The target is MutT, a gammaproteobacterial 8-oxo-dGTP pyrophosphatase of the NUDIX family: MLDELRQRVQAHSPSPLPSEQRFPEAAVLMPITRSPDPQLVLTLRASGLSTHGGEVAFPGGRRDPEDASLVITALREAQEEVGLAPGLVEVVGPLSTQISRHGIQVTPYVGFIPERVDFLANRDEIEEVFSVPLQFFREDPREITHRIDYLGYSWYVPSYRYAGFKIWGLTAIMIVELVNLIYDAGIQLREPPAHFVHYR

The starting design is an 88-residue minibinder: MSEKLKEKIRGFLKALENFLEEIEKGEMTDLEDIITFLFNIFEMAIINDEEFEKEMEKYEEELKKATSIEEVKKILREMIEFIREFLQ

Folding the sequences together gives this model.
Amino acid sequence: MLDELRQRVQAHSPSPLPSEQRFPEAAVLMPITRSPDPQLVLTLRASGLSTHGGEVAFPGGRRDPEDASLVITALREAQEEVGLAPGLVEVVGPLSTQISRHGIQVTPYVGFIPERVDFLANRDEIEEVFSVPLQFFREDPREITHRIDYLGYSWYVPSYRYAGFKIWGLTAIMIVELVNLIYDAGIQLREPPAHFVHYR
Amino acid sequence: MSEKLKEKIRGFLKALENFLEEIEKGEMTDLEDIITFLFNIFEMAIINDEEFEKEMEKYEEELKKATSIEEVKKILREMIEFIREFLQ
């Protein structure tokens, strides 16, 4: 599975941004453990939403002027936030750049890490580090679908729940692209789900 | 304010009005789901205007602290009213 995932990510041509306007840049690392049952590593951020299920995100942050590339941003922020040494990460490649609510360009990078890593959460930014079996996402185990109508377009974003963690928003969108690559899951963000009960 | 910006803000306003209507119909009954869904709307409805987003942050901070669906509805009504005034 990991060899095929590596090949699919490396062959993947992420969609370019539709705008030529320059936005602030950010990157996240999507860490996947090298194991027979690969785990996707996520964080619960120390945000103001913690009383309402919190904000689950991949480790990452904004590009510093001194970062030579967005890959370096992803690795630097992961080390700062969860203690993941850059030398432990095999960077496989990027997924599609997303735009956050403040117009920040967020590029996710897939990275393989050892099966066992002793994470050290930076409590100023991270409340908890946890992992989800990548296989959990294979058959679209969404709890609800967030239907968002904006400017005449509809988005159908899955929201997942794993071990009490709610995974939604841009994090869920990034996961959809990943699982479509690895499992050919066929999850569409612009079409109503065909067979899933979703919340309205 | 440019017409392009007004169009984005009107789109956001419509999304909030529709969401409030769904809450008022009783179709959404879990506070955690309401809050996360609402913040997903905030994330996906990209406006990218510093002045407008600064004003929205005040309401977003109140929503983070909300402890009941009735409180969320009250904040949303105030937010919608502000946005209507902002568009004038």
């Amino acid at each position: 599975m990991l060899d095929e995932l590596r090949q699919r990510v490396q062959a993947h041509s992420p969609s370019p941004l539709p705008s030529e306007q320059r936005f602030p840049e950010a990157a996240v690392l999507m860490p996947i453990t090298r194991s027979p049952d690969p785990q996707l590593v996520l964080t619960l951020r120390a945000s103001g939403l913690s009383t309402h299920g919190g904000e689950v995100a991949f480790p990452g942050g904004r590009r510093d002027p001194e970062d030579a590339s967005l890959v370096i941003t992803a690795l630097r922020e992961a080390q700062e936030e969860v203690g993941l040494a850059p030398g432990l990460v095999e960077v496989v490649g990027p997924l599609s750049t997303q735009i956050s609510r403040h117009g920040i360009q967020v590029t996710p990078y897939v990275g393989f890490i050892p099966e066992r890593v002793d994470f050290l959460a930076n409590r100023d930014e991270i409340e908890e580090v946890f992992s989800v079996p990548l296989q959990f996402f294979r058959e679209d185990p969404r709890e609800i679908t967030h239907r968002i109508d904006y400017l005449g377009y509809s988005w159908y974003v899955p929201s997942y729940r794993y071990a009490g963690f709610k995974i939604w928003g841009l994090t869920a969108i990034m996961i959809v692209e990943l699982v479509n690559l690895i499992y050919d899951a066929g999850i569409q963000l612009r079409e109503p789900p065909a067979h899933f009960v979703h919340y309205r | 304010m440019s017409e392009k910006l007004k169009e984005k803000i009107r789109g956001f306003l419509k999304a909030l009005e529709n969401f409030l209507e769904e809450i008022e119909k009783g179709e959404m009954t879990d506070l955690e789901d309401i809050i996360t869904f609402l913040f997903n709307i905030f994330e996906m409805a990209i406006i990218n205007d510093e002045e407008f987003e600064k004003e929205m942050e005040k309401y977003e901070e109140e929503l983070k602290k909300a402890t009941s669906i009735e409180e969320v509805k009250k904040i949303l009504r105030e937010m919608i009213e502000f946005i209507r005034e902002f568009l004038q």

The site combines target strands bearing H146, I148, Y150, W155, R161 and K166 with loops bearing L49, H52, R101 and W168. The binder meets it mainly through helix 2. All structures and binding outcomes here are predictions from modelled interfaces, and none is a measurement.

Each step makes two substitutions in the reference, the best design so far. Substituted residues belong to the binder, and the residues they contact belong to the target.

## Step 1: T36I and M44I

In helix 2, T36 rests against the target's K166 and W168, and M44 against I148, W155 and I173. With T36I and M44I, the binder is predicted to bind much like the reference, which stands. I36 adds H146, while I44 trades I173 for Y150. Both positions appear to accept a branched hydrophobic side chain.

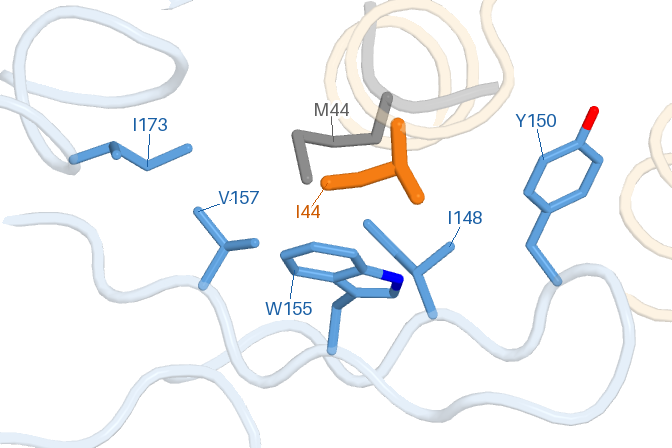
M44I near target I148, Y150 and W155, with the old side chain gray, the new one orange and target residues blue. Only one of the repeated predictions is pictured each time, with dashes for its possible hydrogen bonds; some don't hold up in repeat predictions, and the text doesn't count them.

## Step 2: F37H and N48M

F37, in helix 2, lies against H146 and R147, and loop residue N48 grazes Q21, F23, H102 and G103. Relative to the reference, F37H and N48M make a better predicted binder, and both are carried forward. H37 hydrogen-bonds to H146, as the binder's N40 previously did, and contacts I148 and Y199. M48 settles against F23 and G103. Either the polar ring or the added hydrophobic contact could explain the gain.

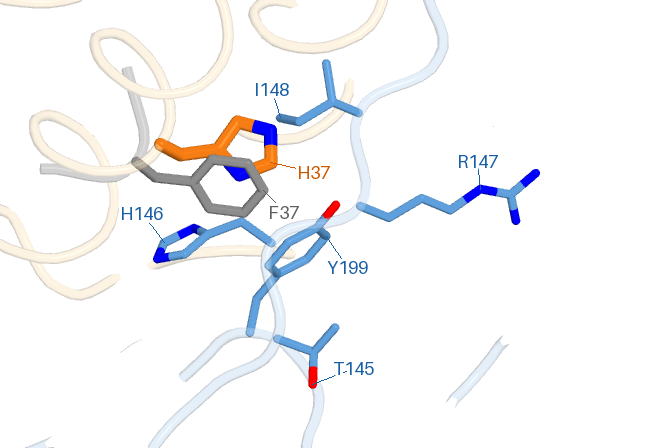
F37H beside target H146, R147, I148 and Y199.

## Step 3: E43R and M44R

In helix 2, E43 contacts R101 and L170, and M44 contacts I148 and W155. The arginine pair appears to hurt predicted binding severely and is discarded. No reliable pose emerges. Positive charge beside R101, or against the hydrophobic patch, is a plausible cause.

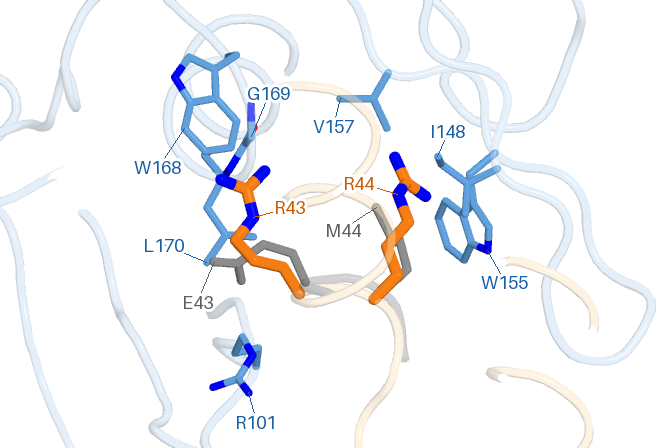
E43R and M44R laid onto the earlier pose, near target R101, I148 and W155.

## Step 4: F12H and I46Q

F12, in helix 1, only brushes Y150, while loop residue I46 leans on I99. Computation predicts that F12H and I46Q greatly weaken binding, so the reference stands. The variant cannot be placed with confidence. F12 may support the binder's own fold, but the contacts do not establish a cause.

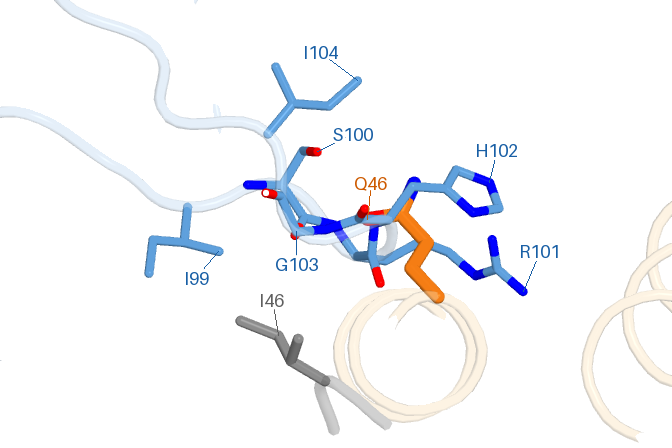
I46Q laid onto the earlier pose, near target I99 and R101.

## Step 5: N40L and F42Y

In helix 2, N40 sits against H146 and I148, and F42 just reaches R101. With N40L and F42Y, the design becomes a stronger predicted binder and the new reference. L40 extends to V157, Y42 lies against R101, and the binder's A45 gains a backbone hydrogen bond to Y150. Leucine plausibly suits these largely nonpolar surroundings better than an amide, although tyrosine may share the credit.

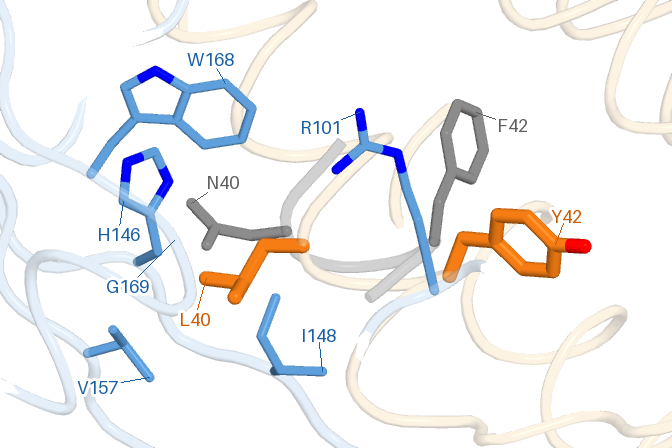
N40L and F42Y among target R101, H146, I148 and V157.

## Step 6: K8P and E43R

K8, in helix 1, makes a backbone hydrogen bond to Y150, and E43 now forms a salt bridge and a hydrogen bond with R101. K8P and E43R yield a poorer predicted binder and are not kept. P8 retains its bond, but R43 leaves R101 for the target's E55 and W168. Losing the R101 pairing is a likely cost, and proline may also strain the helix.

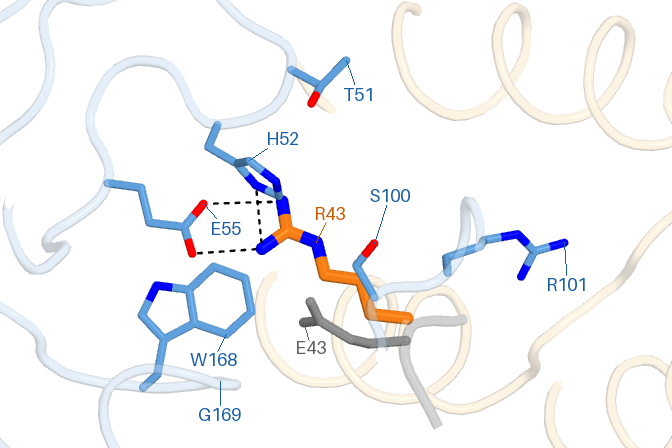
E43R with target E55, R101 and W168.

## Step 7: M28I and T36I

Loop residue M28 touches R200, and T36 touches K166 and W168. M28I with T36I seems neutral in the model, and the reference stays. I28 contacts Y199 instead, and I36 again adds H146, with no evident benefit.

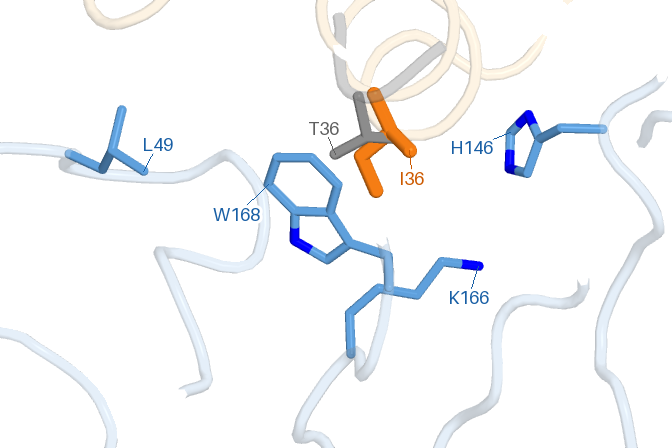
T36I near target H146, K166 and W168.

## Step 8: D30E and T36K

Loop residue D30 has no persistent partner, whereas T36 adjoins K166 and W168. D30E and T36K are predicted to weaken binding and are dropped. E30 merely grazes R200. K36 keeps both neighbours, but placing one lysine beside another is probably unfavourable.

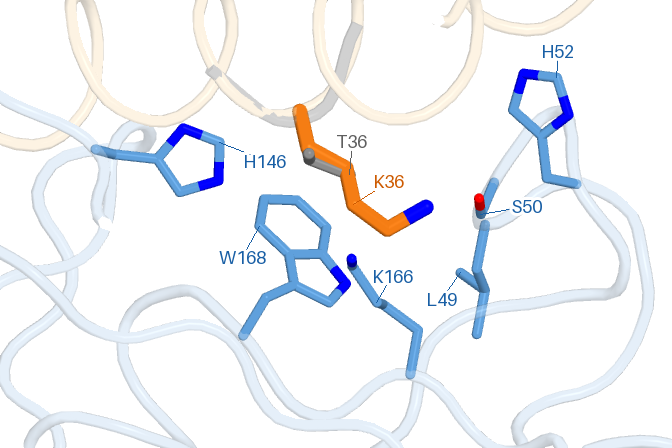
T36K near target K166 and W168.

## Step 9: M44I and E53N

M44 contacts I148 and W155, and E53, in helix 3, skims H102. With M44I and E53N, predicted binding matches the reference, which is retained. I44 adds Y150 and N53 meets H102 more fully. As in step 1, either hydrophobic residue seems adequate at 44.

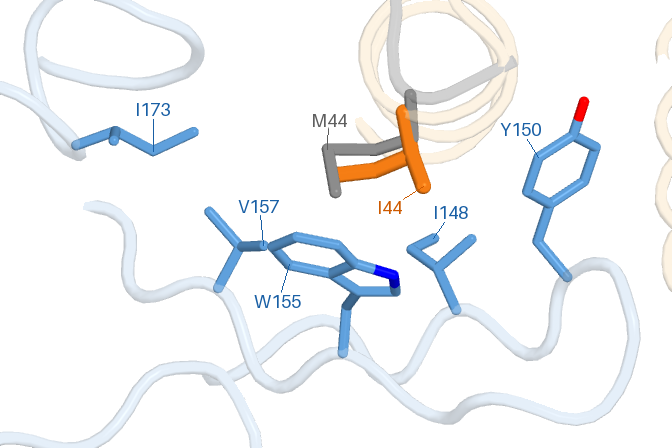
M44I among target I148, Y150 and W155.

## Step 10: L38I and I46V

L38, in helix 2, makes no lasting target contact, and I46 rests on I99. L38I and I46V give an equivalent predicted binder and are not adopted. I38 stays out of the interface and V46 still reaches I99, as might be expected of conservative changes.

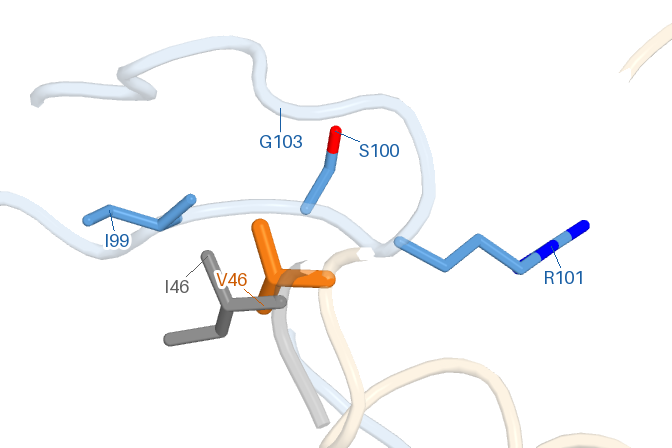
I46V beside target I99.

## Step 11: M48V and K65N

M48 lies against F23 and G103, and K65, in helix 3, brushes S50. M48V with K65N appears neutral for predicted binding, leaving the reference in place. V48 only grazes G103, and N65 has no stable partner. Giving up F23 costs little, which hints that H37 mattered more in step 2.

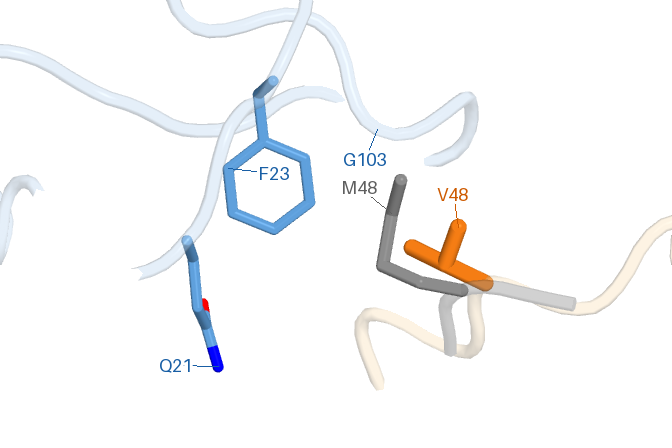
M48V near target Q21, F23 and G103.

## Step 12: A15E and I46E

A15, in helix 1, lightly touches D149, and I46 contacts I99. A15E and I46E are predicted to leave binding essentially unchanged and are not kept. E15 forms a salt bridge with R200 and a hydrogen bond to the backbone of D149, perhaps offset by that residue's negative charge. E46 still contacts I99. This tolerance of a charged residue shifts suspicion for step 4 toward F12H.

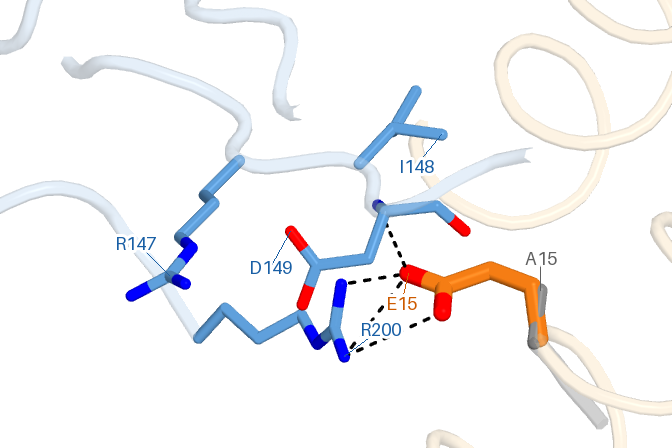
A15E with target I148, D149 and R200.

## Step 13: D33Y and T36K

D33, in helix 2, forms a salt bridge with K166, touches I144 and lies near E143, while T36 meets K166 and W168. With D33Y and T36K, the design becomes a far weaker predicted binder and is set aside. Y33 contacts I144, H146 and Y199 but cannot supply the salt bridge, and K36 brings like charge to K166. The binder's E32 pairs with K166 and loses R161. A disrupted charge network probably explains the loss.

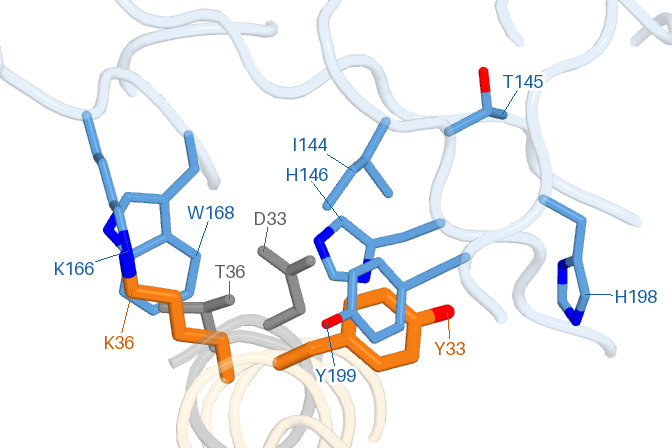
D33Y and T36K near target I144, H146, K166 and Y199.

## Step 14: H37Y and I46Y

H37 touches I148 and hydrogen-bonds to H146 and the R147 backbone, while I46 meets I99. H37Y and I46Y make a much poorer predicted binder, and the reference holds. Y37 contacts H146, I148 and R200 but makes neither hydrogen bond, and Y46 remains on I99. The larger ring may fit poorly at 37, though bulk at 46 could contribute.

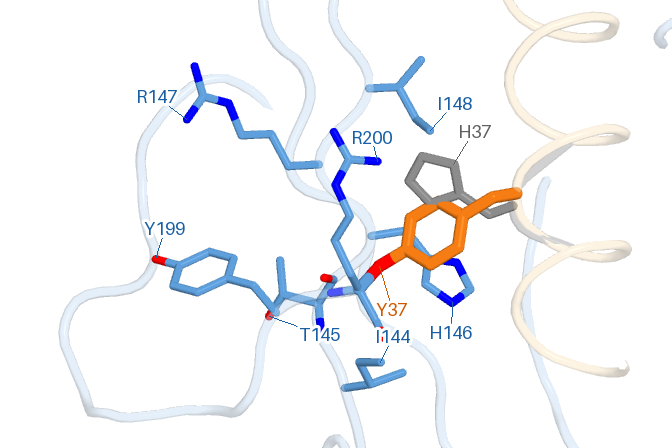
H37Y near target H146, R147, I148 and R200.

## Step 15: E32R and I35F

In helix 2, E32 forms a salt bridge with R161, hydrogen-bonds to the G53 backbone and touches H52 and K166, while I35 contacts L49. E32R with I35F appears to hurt predicted binding badly and is discarded. R32 now faces the like charge of R161, and F35 shifts to H52. Charge reversal is the likelier cause, although it is not isolated.

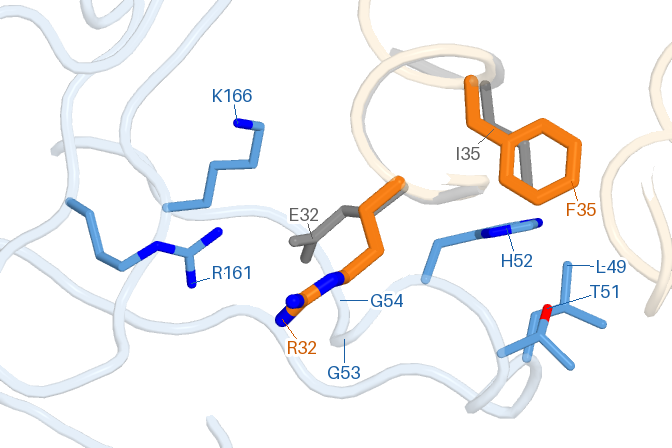
E32R and I35F near target L49, H52, G53 and R161.

## Step 16: G11N and F39W

G11, in helix 1, skims Y150 and L151, and F39, in helix 2, contacts L49, R101 and W168. G11N and F39W are predicted to weaken binding and are dropped. N11 meets its neighbours more closely, but W39 loses R101, as do the polar bonds from the binder's E43. The bulkier indole may disturb that pairing.

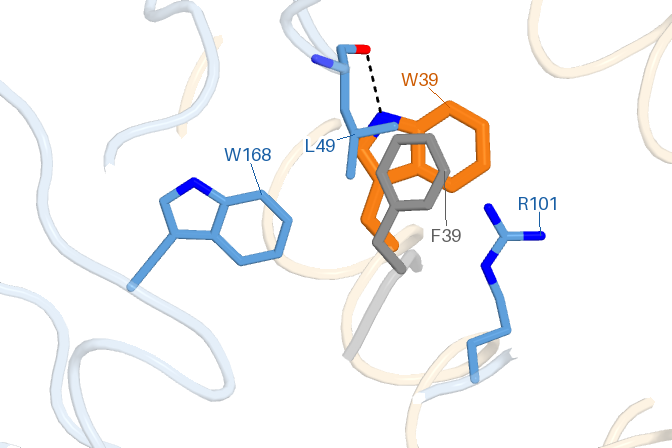
F39W among target L49, R101 and W168.

## Step 17: E32A and E43S

E32 and E43 form salt bridges with R161 and R101, respectively. With E32A and E43S, the design becomes a weaker predicted binder and is not kept. A32 retains only H52, and S43 touches R101 without its former polar bonds. At least one of the two carboxylates therefore seems to matter.

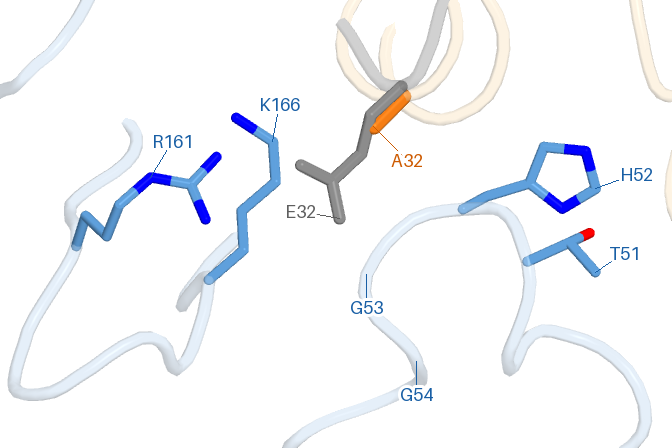
E32A near target H52, G53, R161 and K166.

## Step 18: F12V and H37Y

F12 brushes Y150, and H37 hydrogen-bonds to H146 and R147. F12V and H37Y give a far poorer predicted binder, so the reference stands. V12 still grazes Y150, while Y37 keeps the R147 backbone bond but loses H146. Both positions featured in earlier large losses, so either could be responsible.

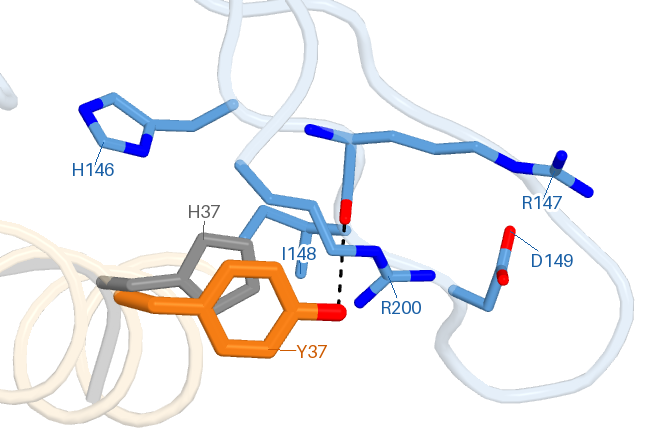
H37Y beside target H146, R147 and I148.

## The resulting design

The best design comes from step 5 and carries F37H, N40L, F42Y and N48M. It has a confidently modelled interface and is predicted to bind far better than the start: MSEKLKEKIRGFLKALENFLEEIEKGEMTDLEDIITHLFLIYEMAIIMDEEFEKEMEKYEEELKKATSIEEVKKILREMIEFIREFLQ

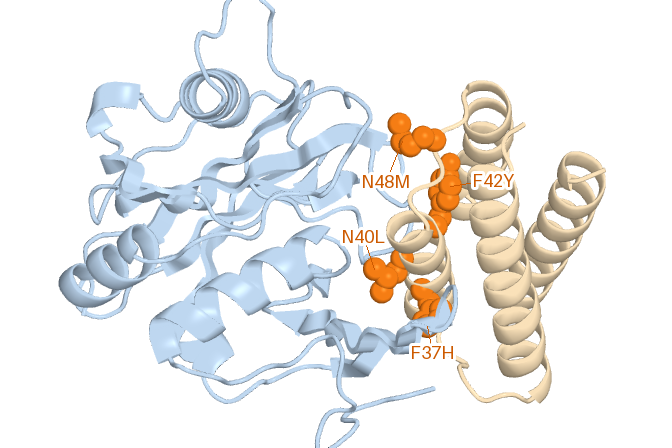
The final complex, with the target pale blue, the binder pale orange and side chains differing from the start as orange spheres.

The predictions favour an interface carried by helix 2, with hydrophobic residues flanked by acidic ones, although paired substitutions leave individual contributions inferred. Binder E32, D33 and E43 complement target R161, K166 and R101. Histidine at 37 hydrogen-bonds to the H146–R147 strand, leucine at 40 and methionine or isoleucine at 44 cover the patch around I148, and F39 and Y42 lie against R101. Position 36 accepts threonine or isoleucine, 46 accepts valine or glutamate as well as isoleucine, and 48 accepts valine as well as methionine.

The models argue against positive charge at 32, 36, 43 or 44, removal of the salt-bridging acids, and larger rings at 37 or 39. They also favour keeping F12, possibly for the sake of the binder's own fold.